# Design Review: A Helical Minibinder Against a Bacterial Macro Domain

The target was a macro domain-containing protein from bacteria, and the binder was a 94-residue helical minibinder. Macro domains are widely known for recognizing ADP-ribose and related molecules.

Target sequence: MERLIKNIDVLDENAEALIYSTNIMLNCTGGVGACLAVRYGRHVQKELHDLLNVRGSRFASQGEVFEHVCSGMPYRKLFHTVPCDAMYNTSPEIVEDILHRCLRQCAVDGIEKVSMSVLATGYGHLDFEDFFRIADRVVNNDDYKEIERIVICIADLSLYEQALELIKREKLRLEPKEGE

Starting binder sequence: HHHGHMTIEEIVEIVAESLVKVIVKQRRKRGDVSEKAVKDLATELVYDPSLQLALEFRIERYAGVDPGEVERALEEISKLLFERLVEDALRELR

A model of the two together, with the target as the first chain:
């Protein structure tokens, strides 16, 4: 069982499931969502808006998780998560619940390899170190022991080094790993 | 019916307080604190479809604006919000 951090673009990590942050309209206009649309095509945006249309709503509620199997991607499942409201506010409790919901579903689906970005800390107002305290608690929960590998991907080297310092200081159960 | 507890100015103040943090954080991170860079990001944030939708709901539900006037109120709030973001962000980045 591996619980890792890597200095890598989350879309470059080999995984069966992807967990990332999007906005209440599920727009692929920035961050990982924009990169998904660039890498895999404009149908990504349409499929996300279809998820909202099926629910009869113009937007998602804060805290929601949208599961998606997208044609042409390597993932068995994408988790489009909505941790922030339109003003980028969130809370540790919302992010923790989102991670639990994603990993519970991964366990149900027999997904063995999960990658995630750092949620809600770019434009979002979640404290960067709080994300890792939450993630450490969630990914190491015994309910998810069947998930072989979970990788938290940090593209920015400076933030990756900050996470390494936090892990060492607070003895978090997240291991740094290079490549592979 | 307990609607209309907020003025347009109060909505602008609450939203601006949150978005100024985004601008300041991002401009410092990227090392470009010029007025142009601040204005470009402020435009992106104010006219983002998600924020425009959130402003529309706040105008209708909390300020009690008549449905026929919501579009005009949204335009007013967007201009006030932009001006407030640029002013406050530049002040904090100095």
């Amino acid at each position: 069982m591996e619980r890792l951090i890597k200095n890598i673009d989350v879309l470059d990590e080999n995984a069966e499931a992807l967990i990332y942050s999007t906005n209440i309209m599920l727009n692929c206009t920035g961050g990982v969502g924009a990169c998904l649309a660039v890498r895999y095509g404009r149908h990504v945006q349409k499929e996300l808006h279809d998820l909202l249309n099926v629910r009869g709503s113009r937007f998602a509620s804060q805290g929601e998780v949208f599961e998606h199997v997208c044609s042409g991607m390597p993932y068995r499942k994408l988790f489009h998560t909505v941790p922030c409201d339109a003003m980028y506010n969130t809370s540790p409790e919302i992010v923790e619940d989102i991670l639990h919901r994603c990993l519970r579903q991964c366990a149900v689906d027999g997904i063995e390899k999960v990658s995630m970005s750092v949620l809600a800390t770019g434009y979002g107002h979640l404290d960067f170190e709080d994300f890792f305290r939450i993630a450490d608690r969630v990914v190491n929960n015994d309910d998810y022991k069947e998930i072989e590998r979970i990788v938290i991907c940090i593209a920015d080297l400076s933030l990756y080094e900050q996470a390494l310092e936090l892990i060492k200081r607070e003895k978090l159960r997240l291991e740094p790993k290079e490549g592979e | 019916h307990h609607h209309g507890h907020m003025t347009i100015e109060e909505i602008v103040e609450i939203v601006a307080e949150s978005l100024v943090k985004v601008i300041v954080k991002q401009r410092r991170k990227r090392g470009d604190v010029s007025e142009k860079a601040v204005k470009d990001l402020a435009t992106e944030l104010v006219y983002d479809p998600s924020l425009q939708l959130a402003l529309e709901f706040r105008i209708e539900r909390y300020a009690g604006v008549d449905p026929g006037e919501v579009e005009r109120a949204l335009e007013e709030i967007s201009k006030l919000l932009f001006e407030r973001l640029v002013e406050d962000a530049l002040r904090e980045l100095r």

The structures and the verdicts on binding below all came from models, not measurements, so experiments could turn out differently. Whether any of these designs really binds is unknown.

## The site and the starting interface

The binder faced a patch made mostly of target loops: N23 to N27, R58 and F59, A86 to N89, and T121 to L126. The patch mixes greasy and aromatic side chains (M25, F59, M87, Y88, Y123) with polar groups and exposed backbone.

Three binder helices met it. On helix 1, V15 packed on target M87, L19 on Y88, and V22 on Y88 and Y123, while S18, K25 and Q26 hydrogen-bonded to the loops. On helix 2, L45 packed on Y88 and Y123, and E44 hydrogen-bonded to Y123. On helix 3, P49, S50 and L53 covered the M25 region, and E56 formed a salt bridge with target R58. Both proteins have an R58, so each mention says whose it is.

## V15Y/L45Y

This mutant put tyrosines at two greasy helix positions, V15Y on helix 1 and L45Y on helix 2. It was predicted to diminish binding greatly, and the starting design remained the best design so far. V15 had packed on target M87, and L45 on Y88 and Y123. The model found no dependable placement for the mutant, so its new contacts are unknown. Tyrosine is bulkier than either original residue and carries a polar hydroxyl, which may have suited these packed spots poorly.

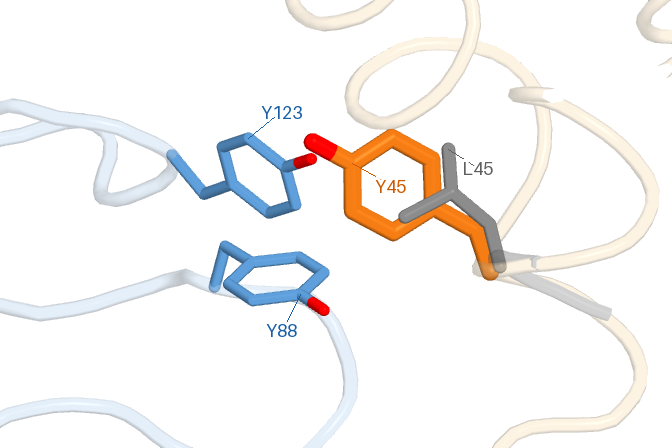
Close-up of L45Y laid onto the earlier design's pose, with the old side chain gray, the new one orange and target residues Y88 and Y123 blue. Here and below, any dashes link polar atoms that lie close in one sampled model; some don't hold up in repeat predictions, and the text doesn't count them.

## S18N/L53M

The next mutant paired S18N on helix 1 with L53M on helix 3. A large loss in binding was predicted, and the best design so far did not change. The S18 side chain had hydrogen-bonded to H125 and to the backbone of M87, while the residue's own backbone also bonded to H125. L53 had packed on M25, R58 and F59 of the target. No reliable pose showed what replaced these contacts. Asparagine is polar like serine but larger, so crowding is one possible reason; the two mutations were not separated.

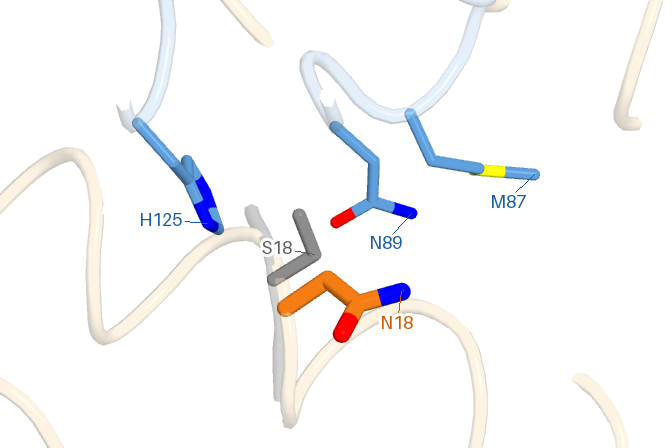
Close-up of S18N beside target residues M87, N89 and H125.

## K25N/L53D/R58F

Here K25N changed helix 1, while L53D and R58F changed helix 3. The combination was expected to hurt binding badly and was not kept. The K25 side chain had reached the backbone of T121, G122 and G124, L53 had packed on M25, R58 and F59, and the binder's R58 had only grazed M87. The mutant's own contacts could not be read with any trust. Placing a charged aspartate where leucine had met greasy residues is a plausible problem, but the blame cannot be divided among the three.

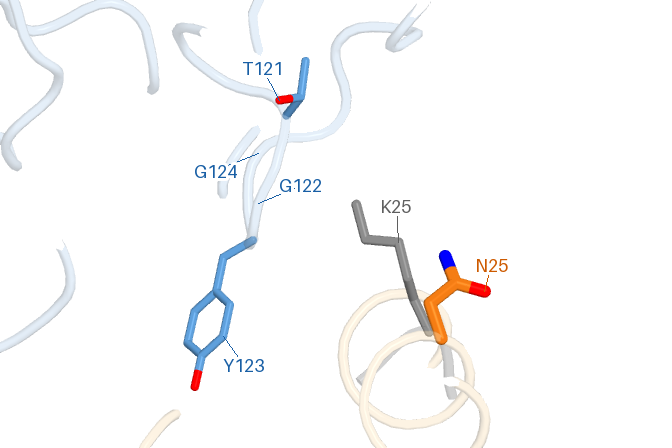
Close-up of K25N laid onto the earlier design's pose, near target residues T121, G122, Y123 and G124.

## V15A

V15A, a single mutation on helix 1, trimmed valine to alanine. It was predicted to boost binding, and the mutant became the best design so far. A15 still packed on target M87, and L51 of the binder now packed there as well. The smaller side chain may have let the two surfaces share M87 more comfortably.

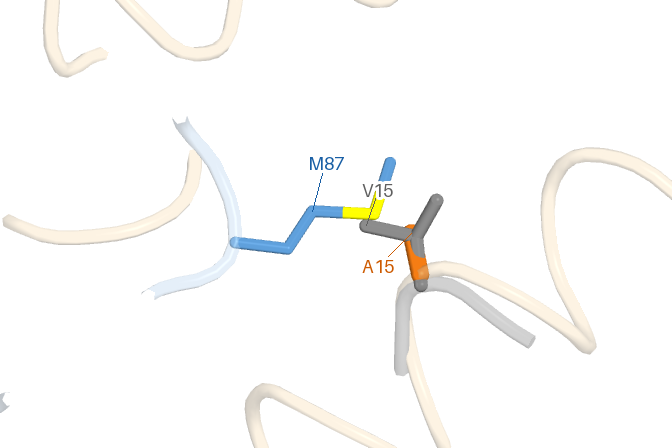
Close-up of V15A beside target residue M87.

## Q26L/L45F/S50A

Built on the V15A design, this mutant carried Q26L, L45F and S50A, one mutation on each of the three contacting helices. It was predicted to destabilize the complex severely, and V15A stayed in front. Q26 had hydrogen-bonded to the backbone of G122 and packed on Y123, L45 had packed on Y88 and Y123, and S50 had packed on M25. The model offered no trustworthy arrangement afterward. Leucine cannot make the side-chain hydrogen bond that glutamine made, which may have contributed, though nothing isolates it.

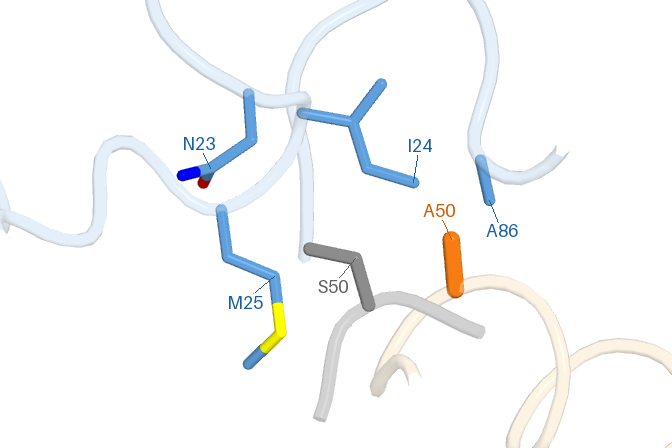
Close-up of S50A laid onto the earlier design's pose, near target residues N23, I24, M25 and A86.

## K79E/F82Y

Both mutations, K79E and F82Y, sat on helix 4. Together they were expected to enhance affinity, and both were carried forward in a new best design. Neither position had a steady contact with the target before or after, so the interface does not explain the gain. K79E reversed a charge and F82Y added a hydroxyl, but which of them mattered is unresolved.

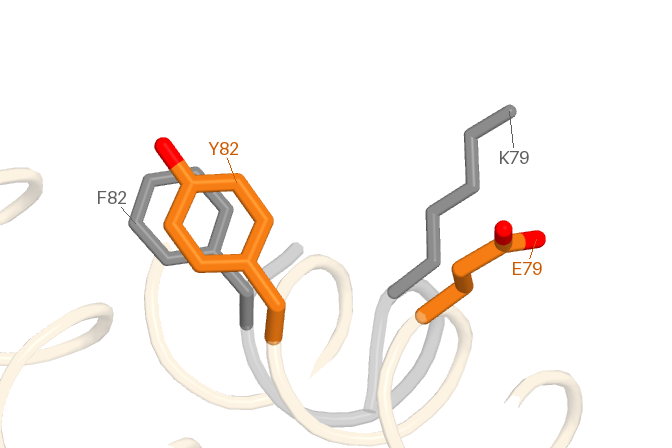
Close-up of K79E and F82Y on helix 4, with no target residue close enough to be drawn.

## A54V

A54V enlarged a small residue on helix 3. It was predicted to leave binding essentially unchanged, so the best design so far stood. A54 had only brushed target A86, whereas V54 packed on it, and L41 gained packing on Y123. Against that, the S18 side chain lost its hydrogen bonds to H125 and to the backbone of M87, packing on M87 instead. The added greasy contact may have been offset by the lost polar ones.

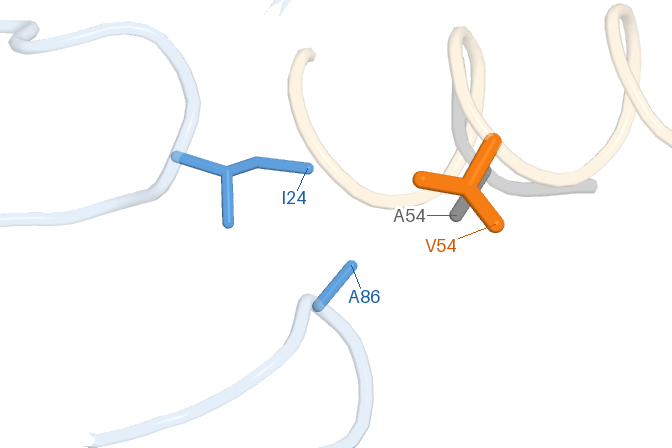
Close-up of A54V beside target residues I24 and A86.

## A15F/L19R/S50E

This mutant placed A15F and L19R on helix 1 and S50E on helix 3. A large predicted loss followed, and none of the three was retained. A15 had packed on M87, L19 on M87 and Y88, and S50 on I24 and M25. No firm pose emerged for the replacements. Two charged side chains and one bulky ring had gone into places held by small or greasy residues, a likely mismatch, although the individual effects are unknown.

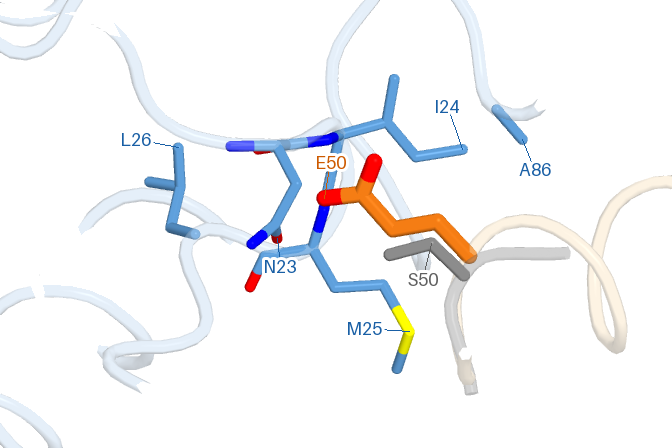
Close-up of S50E laid onto the earlier design's pose, near target residues N23, I24, M25, L26 and A86.

## K25L/E56R

K25L removed a charge from helix 1, and E56R reversed one on helix 3. The pair was predicted to weaken binding greatly, and the best design so far kept its lysine and glutamate. K25 had hydrogen-bonded to the backbone of G122 and G124. E56, which began in a salt bridge with target R58, was only skimming that residue in the current best design. The mutant's pose was too uncertain to read. Leucine cannot replace lysine's hydrogen bonds, and an arginine at position 56 would tend to repel the target's arginine; either could have hurt.

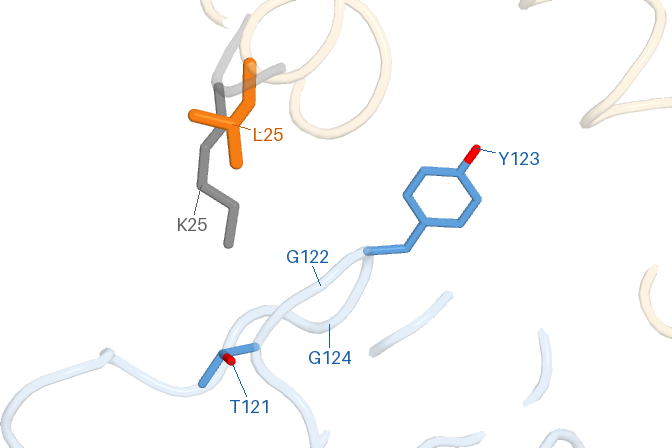
Close-up of K25L near target residues T121, G122, Y123 and G124.

## S18G/E44Q

S18G stripped a side chain from helix 1, and E44Q neutralized a charge on helix 2. Together they were expected to reduce affinity by a wide margin, and neither was adopted. The S18 side chain had hydrogen-bonded to N89, H125 and the backbone of M87, and its backbone had also bonded to H125; E44 had hydrogen-bonded to Y123. What remained of this network could not be determined. Glycine has no side chain with which to make such bonds, a probable handicap, but the share due to E44Q is unclear.

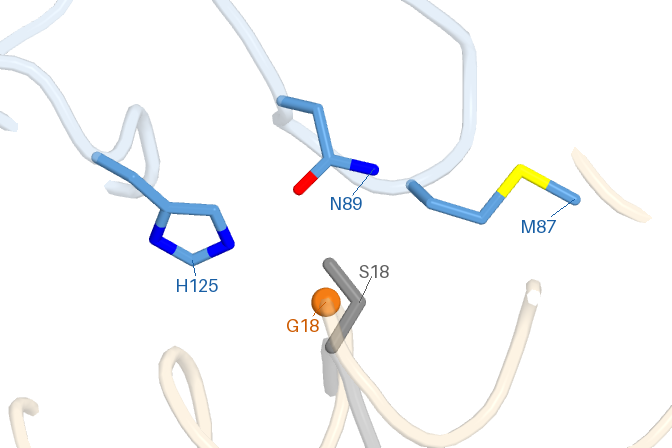
Close-up of S18G near target residues M87, N89 and H125.

## L53P

L53P put a proline into helix 3. The mutant was predicted to bind worse, a clear loss though not among the largest, and leucine stayed. P53 still packed on M25 and F59 but no longer on target R58. S50 picked up packing on N23 and hydrogen bonds to N23 and N27, which evidently did not compensate in the model. Proline tends to disturb helices, which may be why.

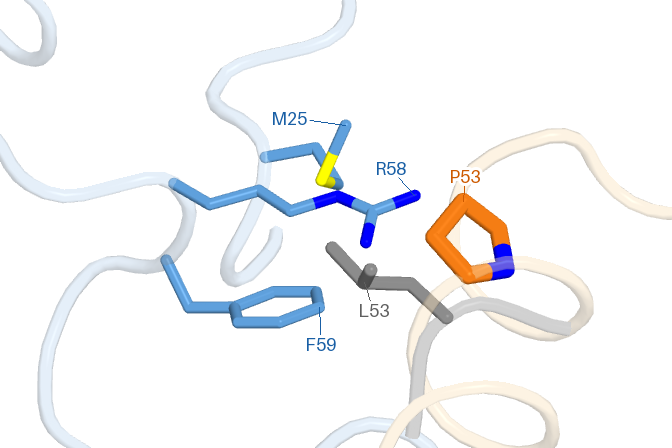
Close-up of L53P beside target residues M25, R58 and F59.

## S50E

S50E was now tested alone on helix 3. It was predicted to diminish binding greatly, and the best design so far was again unchanged. S50 had packed on I24 and M25. E50 kept those contacts, added packing on N23 and formed hydrogen bonds to N23 and N27, so the contacts alone do not explain the loss. The cost of burying a larger, charged side chain beside greasy residues is one possibility.

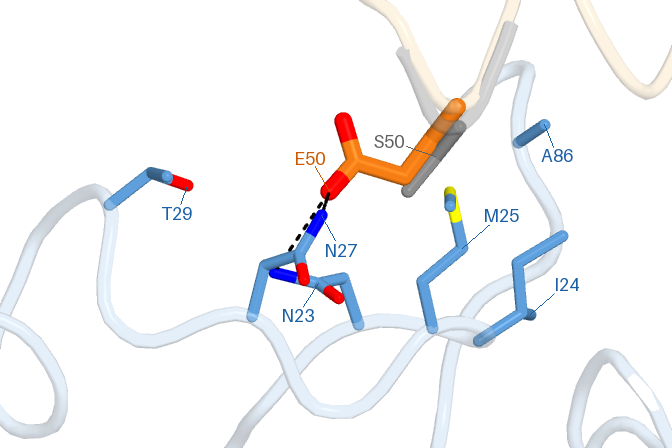
Close-up of S50E near target residues N23, I24, M25, N27, T29 and A86.

## R27M/A54D/F57Y

This mutant joined R27M on helix 1 with A54D and F57Y on helix 3. It was predicted to stabilize the complex, and all three mutations entered the new best design. Position 27 had no steady target contact either way. D54 packed on A86, which A54 had only touched lightly, while Y57 lost F57's slight contact with F59. L41 also gained packing on Y123. The extra packing may have helped, but the gain belongs to the trio rather than to any one mutation.

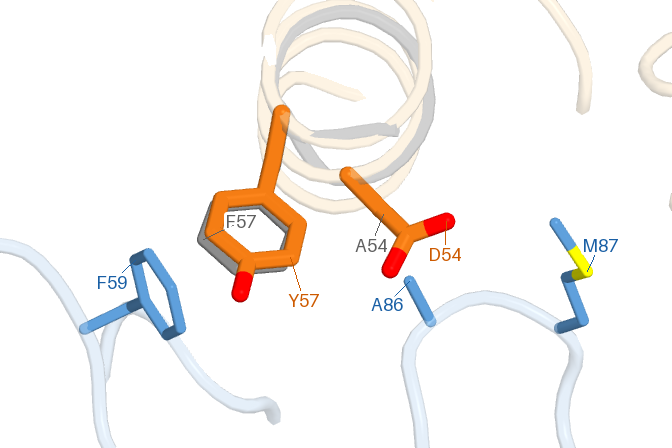
Close-up of A54D and F57Y near target residues F59, A86 and M87.

## V22A/L45Y/D54N

V22A, L45Y and D54N touched helices 1, 2 and 3 in turn. The mutant was expected to hurt binding severely, so the design with D54 remained in place. V22 and L45 had both packed on Y88 and Y123, and D54 had packed on A86. The model did not settle on a believable new interface. Alanine offers less greasy surface to the two tyrosines than valine does, a possible weakness, though the three effects cannot be told apart.

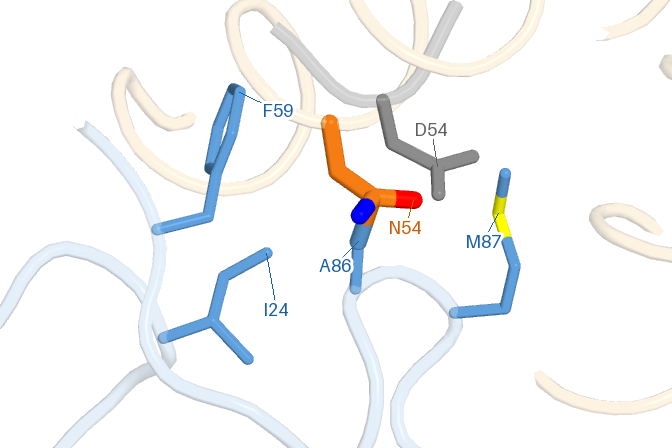
Close-up of D54N near target residues I24, F59, A86 and M87.

## R58Y

R58Y replaced the binder's own arginine on helix 3. This single mutation brought a large predicted loss, and R58 was kept. The arginine had packed on target M87, and no dependable pose showed where the tyrosine went. Tyrosine lacks arginine's positive charge and flexible chain, either of which may matter here.

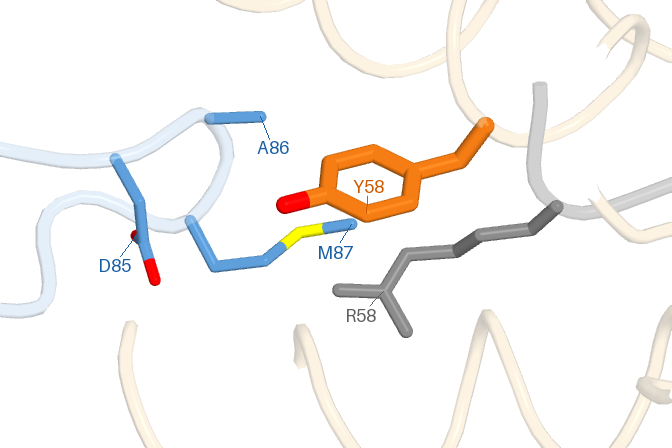
Close-up of R58Y near target residues D85, A86 and M87.

## A15F/L41F/R58K

Here A15F, L41F and R58K changed helices 1, 2 and 3. The combination was predicted to destabilize the complex greatly and was set aside. A15 and the binder's R58 had both packed on M87, and L41 on Y123. The replacement contacts were too uncertain to interpret. Phenylalanine is much larger than alanine, so crowding near M87 is a reasonable suspicion, not a demonstrated cause.

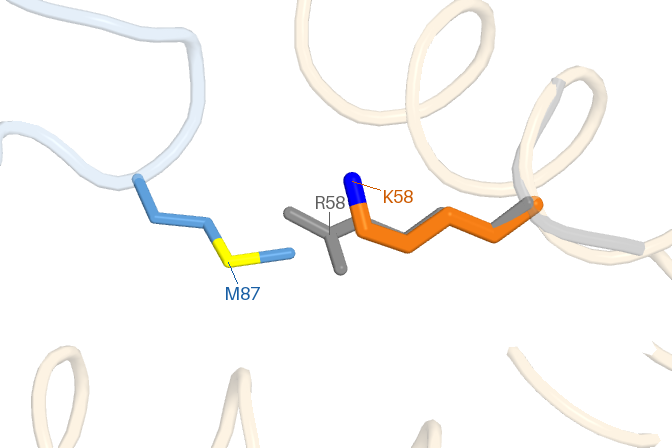
Close-up of R58K laid onto the earlier design's pose, near target residue M87.

## A15G/L41F

A15G removed the last side-chain carbon at position 15, and L41F enlarged a helix 2 residue. Affinity was expected to fall sharply, and the best design so far held its place. G15 barely met M87, where A15 had packed, while F41 still packed on Y123. Y57 gained packing on F59, but L45 lost Y88 and S50 lost I24. Glycine's missing side chain and its tendency to loosen helices may have contributed; L41F was not tested alone.

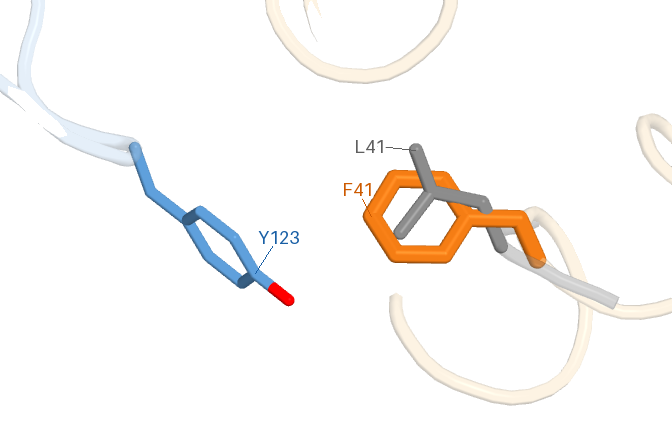
Close-up of L41F beside target residue Y123.

## The resulting design

The overall best design carried V15A, R27M, A54D, F57Y, K79E and F82Y. It was predicted to bind far better than the starting design, with a confidently modelled interface.

Final binder sequence: HHHGHMTIEEIVEIAAESLVKVIVKQMRKRGDVSEKAVKDLATELVYDPSLQLDLEYRIERYAGVDPGEVERALEEISELLYERLVEDALRELR

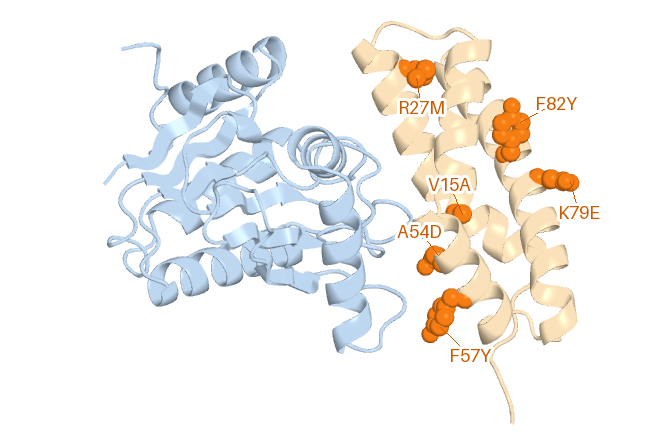
The whole final complex, with the target pale blue, the binder pale orange and the side chains that differ from the start shown as orange spheres.

## What this target wants from a binder

The predictions favor a snug, mostly greasy surface across M25, M87, Y88 and Y123, edged by well-placed polar groups. Near M87, position 15 favored a small side chain: alanine beat valine on its own, while tyrosine, phenylalanine and glycine all appeared in losing combinations. Leucines at 19 and 45 and valine at 22 supplied greasy packing on the tyrosines, and every mutant that changed them lost, though always in company.

Helix 1 also needs hydrogen-bonding side chains. K25 and Q26 served the backbone of the 121–124 loop, and S18 served M87 and H125. Their replacements failed only in combinations, and A54V cost S18 some bonds without a predicted penalty, so the case for S18 is suggestive.

On helix 3, the single mutants give firmer guidance: keep serine at 50 rather than glutamate, leucine at 53 rather than proline, and arginine at 58 rather than tyrosine. Position 54 was more tolerant, with valine neutral and aspartate part of a winning trio. A negative charge at 56 suits the target's R58, though that rests on chemistry and one paired mutant.

Above all, the predictions warn against forcing bulk or charge into the tightly packed center, and against counting contacts as proof: S50E gained several and still lost. Positions away from the interface deserve attention too, since K79E/F82Y brought a predicted gain without touching the target.